Researcher: What are we starting from?

Modeller: Two chains. The target is CsoR, a copper-sensing transcriptional repressor from Lactobacillales: MKTDKKDILNRLKRAEGQLRGIQKMINEEQECIDIVTQLTAVRSSINRTIGIVIANKINQVIEEPVQDPELQEEKLAKVIEMIIKK
The binder is a 92-residue minibinder, our first incumbent, meaning the best design so far: SEELRRRLLRRLRLFIRAYHQLRQFLREEFGDDELIKKLSDELIDWFLENVLKFDDNEEFIEAFKKFLRELFEKNDLDEDSLEEILEKVFDN

Folding the sequences together gives this model.
Amino acid sequence: MKTDKKDILNRLKRAEGQLRGIQKMINEEQECIDIVTQLTAVRSSINRTIGIVIANKINQVIEEPVQDPELQEEKLAKVIEMIIKK
Amino acid sequence: SEELRRRLLRRLRLFIRAYHQLRQFLREEFGDDELIKKLSDELIDWFLENVLKFDDNEEFIEAFKKFLRELFEKNDLDEDSLEEILEKVFDN
């Protein structure tokens, strides 16, 4: 459970490094197709990270339910909003 | 739209019921924390992959039942227990 924070941060750190590499490629005027390929890899990594964040939230809501039905429904609605927006 | 939200909330509630029923069954039958975590993770992954794919909730429910049957078959889990879980999750 707590290791998910470390995994998320490591994924973000890796993406940060990839973005810095892309900045260098642009400054060196490398081919557009190569730049797009690297941008696509970063996008894919971010998408996987988003999935992990949402999955962690779902697991939290399931394992730590609140007893007040209205508060629980509000938490479920927030999960739905995250899913719609992803 | 509010109609979309209502449909998705129904799917999420079905998922939550299935999650609890599956974990209860696995805990009672095996007491194996790694198996419970593995199948719980597979259930969550399936839900996130599939919750937006269907136009109506009946199509979602049929796909969800199919997933649960395949999950039980792949892991050699008892079919009578599967049918009990399906009834508790979907028929009430």

Researcher: Where does it sit, and how solid is the evidence?

Modeller: It sits on a largely greasy helical surface running from about Gly51 to Pro65 and from Glu73 to Lys86 of the target, rich in isoleucine and dotted with acidic residues. Structures and outcomes alike are a model's predictions, and no experiment has tested them.

Researcher: The first trial is Y19L + R23K + E70S. The binder's Tyr19 hydrogen-bonds to the target's Asn59 and Glu63 and packs on Ile62; Arg23 only grazes Glu63, and Glu70 has no steady contact. Does the trio raise predicted binding?

Modeller: It doesn't; predicted binding is flat, and the incumbent stays. Leu19 keeps Ile62 but loses both hydrogen bonds, while Lys23 gains one to Asn59 and a salt bridge to Glu63. Ser70 still touches nothing. The polar losses and gains may roughly cancel.

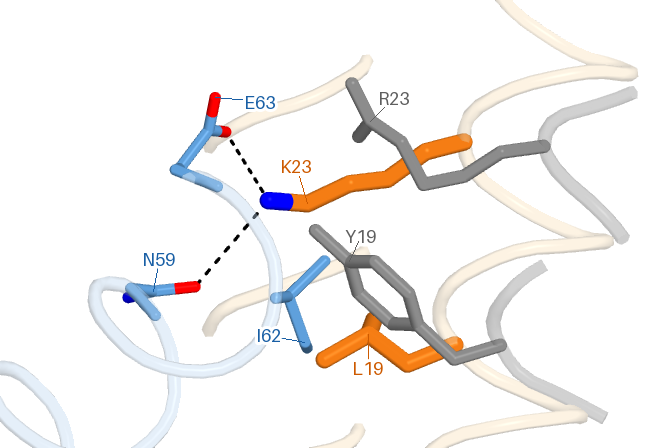
Y19L and R23K beside the target's Asn59, Ile62 and Glu63, with old side chains gray, new ones orange and the target's blue. Each close-up shows one of several predicted models, with close polar atoms joined by dashes; the text follows the consensus of the predictions, so the two can differ.

Researcher: Next is R13F. Arg13 on the binder forms a salt bridge with the target's Glu73. If the mutation were adopted, would it be worth keeping for binding?

Modeller: No, predicted binding declines sharply. The model finds no pose it trusts, so there are no new contacts to read. Phenylalanine has no charge to offer Glu73, which is a likely reason.

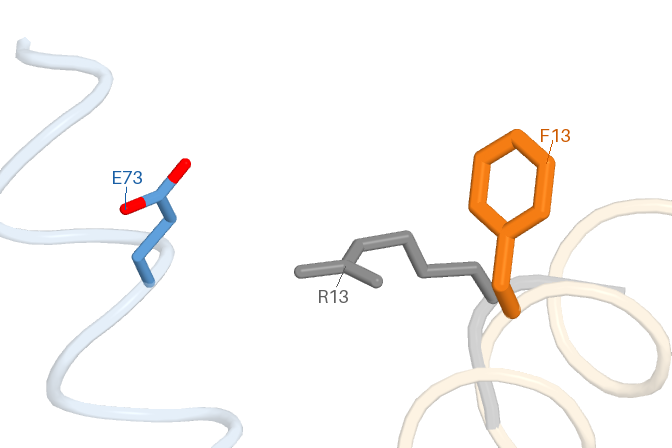
R13F beside the target's Glu73.

Researcher: Now F47Y. Phe47 packs on the target's Ile58, and the mutation adds just a hydroxyl. Is the variant an improvement or a regression over the incumbent?

Modeller: A regression, and a large one by prediction. Tyr47 leaves Ile58 and only brushes Ile83. Elsewhere, Tyr19 loses its hydrogen bond to Asn59 and His20 its packing on Ile62. Probably the added polar group is poorly suited to such a greasy spot.

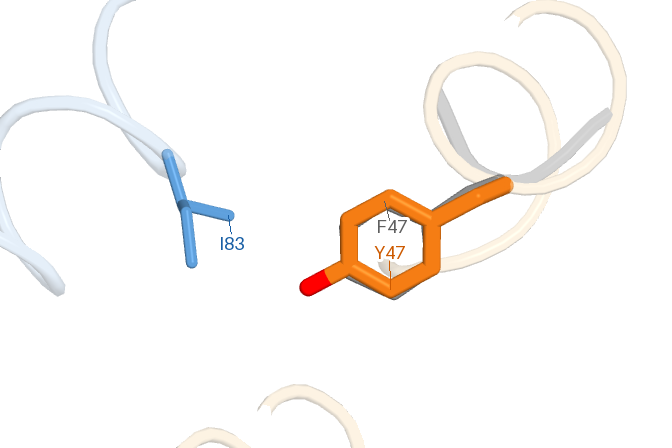
F47Y near the target's Ile83, with the old binder laid onto the new pose.

Researcher: Then L48Q. Leu48 packs on four target residues: Ile54, Ala55, Ile58 and Ile83. Would the mutation disrupt binding?

Modeller: Yes, severe disruption is predicted, with no reliable pose for Gln48. A polar amide is likely a poor replacement for a greasy side chain among those neighbors.

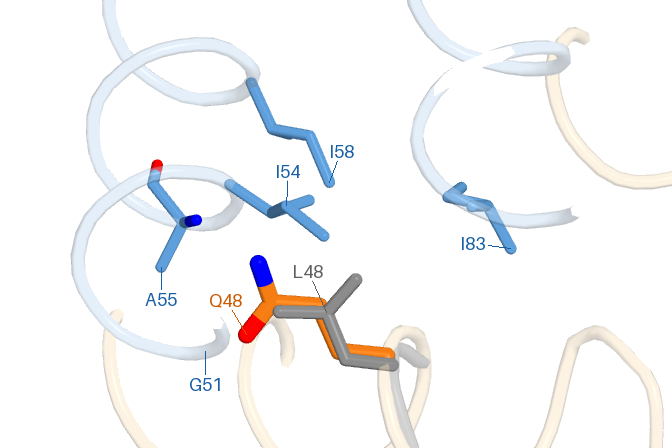
L48Q, laid onto the earlier design's pose, among the target's Gly51, Ile54, Ala55, Ile58 and Ile83.

Researcher: The next trial enlarges four residues: L8W + L12W + F47W + V51F. Leu8 packs on the target's Ile80 and Ile84; Leu12 on Leu76, Val79 and Ile80; Phe47 on Ile58; Val51 on Ile83. Tighter or looser?

Modeller: Much looser, by prediction, and again without a dependable pose. So much added bulk may not fit against this surface, but the trial can't say which mutation does the harm.

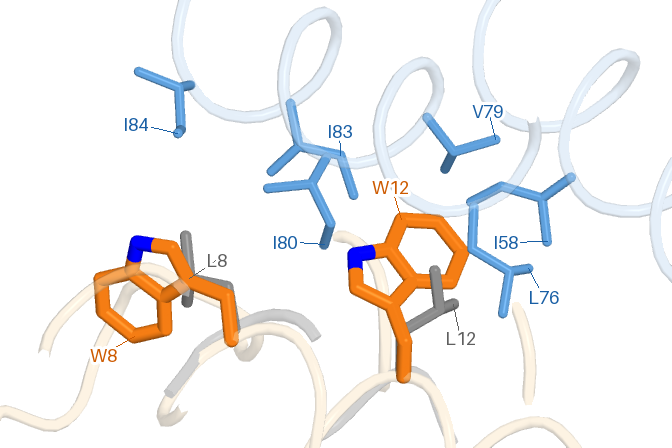
L8W and L12W, laid onto the earlier design's pose, near the target's Ile58, Leu76, Val79, Ile80, Ile83 and Ile84.

Researcher: What about I16E? Ile16 packs on the target's Ile62. Does the mutation raise predicted binding?

Modeller: It doesn't; it lowers it a great deal. Glu16 still packs on Ile58 and Ile62, but now sits near Glu63. Two negative charges close together probably repel. Arg5 also loses its packing on Glu81, and Leu9 its packing on Ile80.

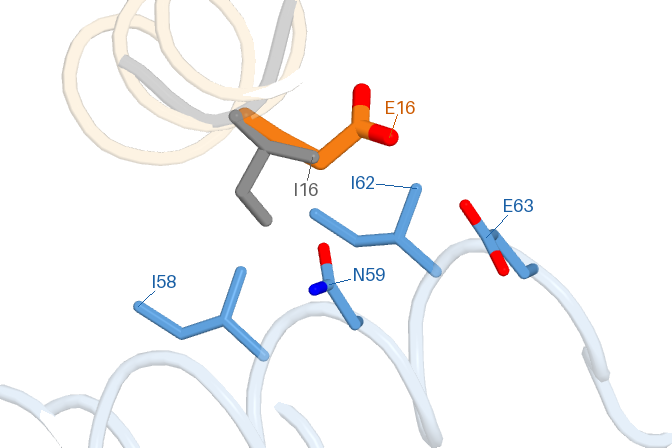
I16E near the target's Ile58, Asn59, Ile62 and Glu63, with the old binder laid onto the new pose.

Researcher: Next, R13Q + I16L + L48Y. The originals are the Glu73 salt bridge, the Ile62 contact, and Leu48's packing on Ile54, Ala55, Ile58 and Ile83. Worth keeping?

Modeller: No, predicted binding falls steeply, and none of the three new residues has a trustworthy placement. Gln13 gives up the positive charge facing Glu73, which may contribute, but the three effects can't be separated.

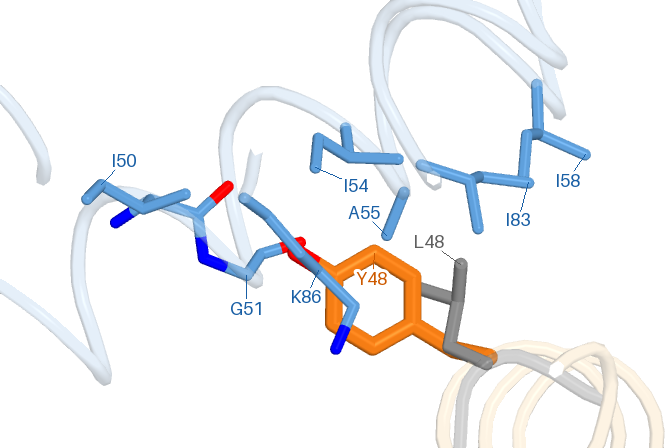
L48Y, laid onto the earlier design's pose, near the target's Ile50, Gly51, Ile54, Ala55, Ile58, Ile83 and Lys86.

Researcher: Now L8Y + L9A + R13M + F47L. Leu8 packs on Ile80 and Ile84, Leu9 on Leu76 and Ile80, and Phe47 on Ile58, while Arg13 pairs with Glu73. Improvement or regression?

Modeller: A regression is predicted, though a less drastic one. Tyr8 keeps both of its contacts. Ala9 and Leu47 merely skim their old partners, and Met13 packs on Leu76 without the salt bridge. Leu52 gains Ile84 as Phe15 loses Ile58. Smaller side chains at 9 and 47 plausibly leave less greasy contact, though no single mutation can be blamed.

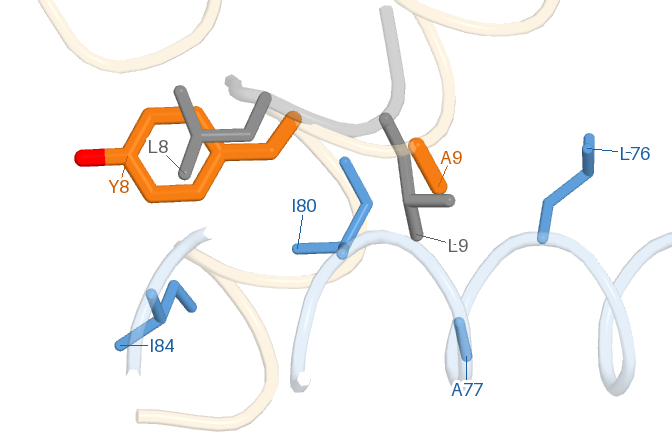
L8Y and L9A beside the target's Leu76, Ala77, Ile80 and Ile84.

Researcher: The next four are L8F + R13Y + R23Y + I44L. Leu8 packs on Ile80 and Ile84, Arg13 pairs with Glu73, Arg23 grazes Glu63, and Ile44 packs on Ala55. Does this disrupt binding?

Modeller: Yes, badly, according to the model, which offers no firm pose. Two positive charges facing an acidic surface disappear together, a plausible but unproven cause.

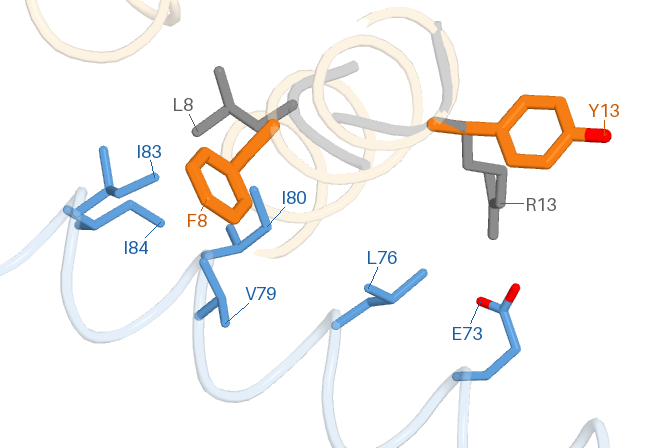
L8F and R13Y, laid onto the earlier design's pose, near the target's Glu73, Leu76, Val79, Ile80, Ile83 and Ile84.

Researcher: Then L8M + F47E + L48F, again replacing the residues on Ile80 and Ile84, on Ile58, and on the Ile54, Ala55, Ile58 and Ile83 cluster. Tighter or looser?

Modeller: Looser, by prediction, and the binder settles into a different pose. Met8 packs on Ile80 and Glu81, Phe48 moves to Asn47, Ile50 and Ile84, and Glu47 finds no steady partner. A charge at 47 probably forfeits the greasy contact there, but the trial doesn't isolate it.

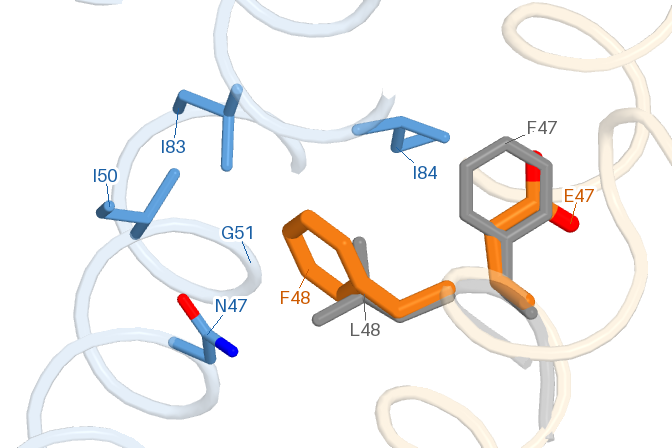
F47E and L48F near the target's Asn47, Ile50, Gly51, Ile83 and Ile84, with the old binder laid onto the new pose.

Researcher: A single mutation now, L8A, trimming the leucine that packs on Ile80 and Ile84. Does it raise predicted binding?

Modeller: It does, and L8A becomes the incumbent. Ala8 keeps only Ile80, so its own contacts don't explain the gain. Its neighbors may: Ile44 adds Ile58 and Asn59, and Leu52 adds Ile84, although Phe15 loses Ile58.

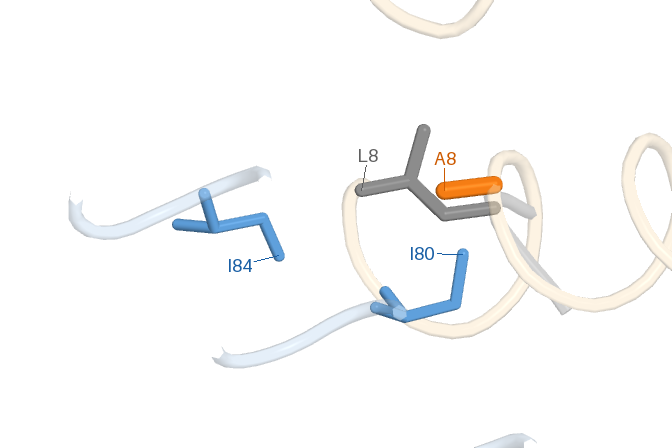
L8A beside the target's Ile80 and Ile84.

Researcher: On that new incumbent, R13K. Arg13 still holds its salt bridge to Glu73. Would the swap be worth keeping?

Modeller: Not especially; predicted binding barely changes, and the incumbent stays. Lys13 keeps the salt bridge and also packs on Leu76. Presumably the positive charge is what matters, and both residues supply it.

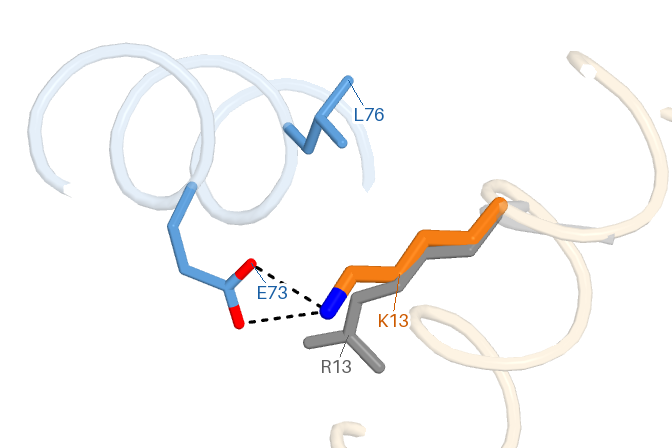
R13K beside the target's Glu73 and Leu76.

Researcher: R13K returns, joined by H20R + D41M + L48V. Arg13 pairs with Glu73, His20 packs on Ile62, Asp41 has no steady contact, and Leu48 now packs on Gly51, Ile54 and Ile83. Improvement or regression?

Modeller: An improvement, by prediction, and all four mutations are carried forward. Lys13 holds Glu73, Arg20 barely meets Ile62, Met41 packs on Ala55, Asn56 and Asn59, and Val48 adds Ala55 to its contacts. The binder's Glu49 gains salt bridges to the target's Arg48 and Lys86, and Phe47 reaches Ile80. On the other side, Leu12 loses Val79, Phe15 loses Ile62, and Tyr19 loses its hydrogen bond to Asn59. Met41's new greasy contact may help, but the credit can't be divided.

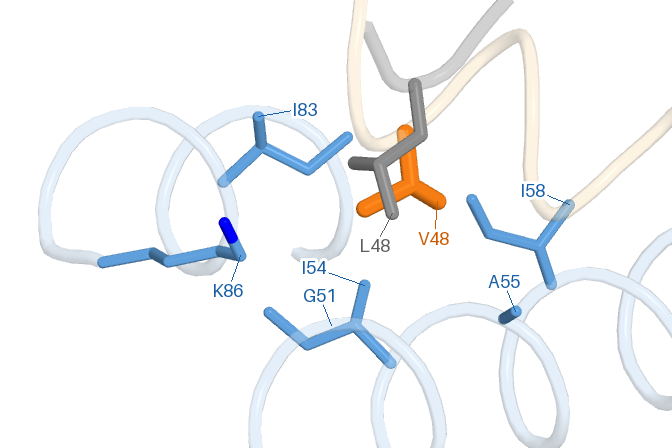
L48V among the target's Gly51, Ile54, Ala55, Ile58, Ile83 and Lys86.

Researcher: Next, L4I + Y19T + D45Q. Leu4 packs on Ile84, Tyr19 packs on Ile62 and hydrogen-bonds to Glu63, and Asp45 forms a salt bridge with the target's Arg48. Does losing those disrupt binding?

Modeller: No, the model expects it to improve, and the trio joins the incumbent. Ile4 has no steady contact, Thr19 keeps only Ile62, and Gln45 just grazes Ile52 and Ala55. Leu12 gains Ile58 and Val79, and Lys13 gains Leu76, while Phe47 loses Ile80 and Val48 loses Gly51 and Ile83. The contacts don't clearly explain the gain.

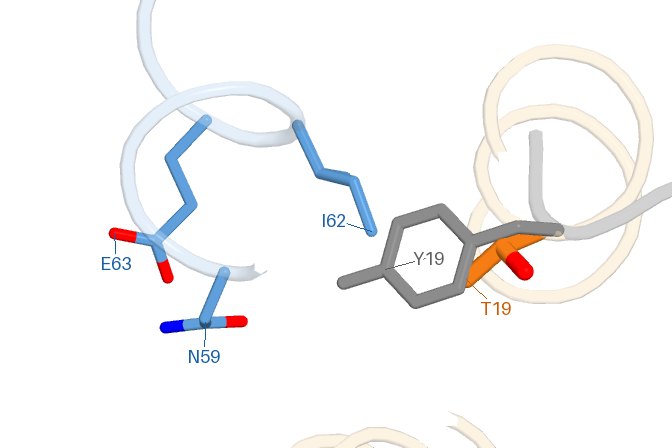
Y19T beside the target's Asn59, Ile62 and Glu63.

Researcher: What if position 8 is made bulky again with A8I? Ala8 packs only on Ile80. Tighter or looser?

Modeller: Neither, really; the prediction is level, and the incumbent stays. Ile8 packs on Ile80, Ile83 and Ile84, and Arg5 picks up Ile80 and Ile84. However, Arg5 loses its packing on Glu81, Leu12 loses Ile80, and Arg23 loses a hydrogen bond to Asn59. The losses may offset the gains.

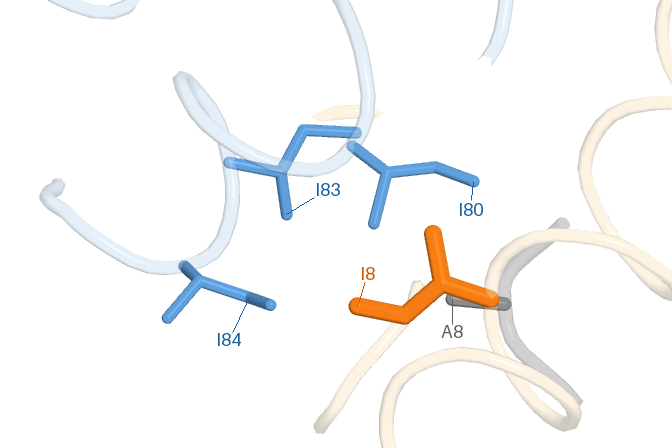
A8I beside the target's Ile80, Ile83 and Ile84.

Researcher: Now L9I + L12I + I16L + R20E. Leu9 packs on Leu76 and Ile80; Leu12 on Ile58, Leu76, Val79 and Ile80; Ile16 on Ile62. Arg20 packs on Ile62 and Pro65, and its side chain hydrogen-bonds to the backbone of Val61 and Ile62. Does the set raise predicted binding?

Modeller: It doesn't; it lowers it greatly. Ile9 only skims Ala77, Ile12 shifts to Glu73, Leu76, Ala77 and Ile80, and Leu16 moves to Gln72 and Leu76. Glu20 has no steady contact, and Lys13 loses its salt bridge. Losing Arg20's hydrogen bonds may hurt, but the four mutations can't be untangled.

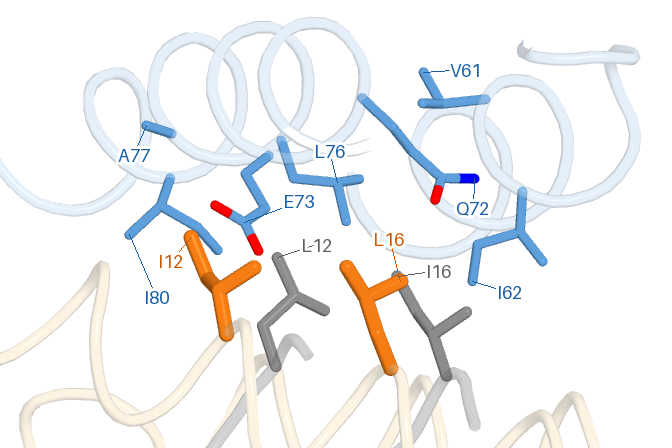
L12I and I16L near the target's Val61, Ile62, Gln72, Glu73, Leu76, Ala77 and Ile80.

Researcher: So which design stands at the end?

Modeller: The one carrying L8A, then R13K + H20R + D41M + L48V, then L4I + Y19T + D45Q. It is predicted to bind far better than the start: SEEIRRRALRRLKLFIRATRQLRQFLREEFGDDELIKKLSMELIQWFVENVLKFDDNEEFIEAFKKFLRELFEKNDLDEDSLEEILEKVFDN

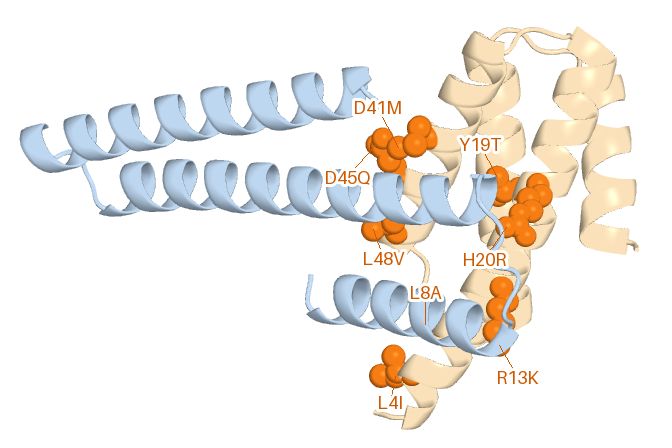
The whole final complex, with the target pale blue, the binder pale orange, and side chains that differ from the start as orange spheres.

Researcher: What does this target want from a binder?

Modeller: The predictions favor a greasy core ringed by matched charges. In the core, Leu9, Leu12, Ile16, Ile44 and Phe47 cover the isoleucine-rich surface. Tyrosine at 47 and glutamate at 16 each fail badly alone; the other swaps tried at these five positions appear only in losing combinations, so their individual costs are unknown.

Position 48 wants a greasy residue: glutamine fails alone, valine sits in a winning set, and both aromatics tried sit in losing ones. Position 8 favors alanine over leucine, yet isoleucine matches alanine, so extra contact there isn't automatically rewarded.

Around the rim, position 13 needs a positive charge for Glu73, and arginine and lysine serve equally well. Arg5 faces Glu81, Arg23 faces Glu63, and Glu49 faces Lys86. Arg20 grips the backbone at Val61 and Ile62, while Met41 adds packing on Ala55 and Asn59; the value of these last two is less certain, since they arrived together.

What to avoid is negative charge near Glu63, polar groups in the greasy core, and loss of the positive charge at 13.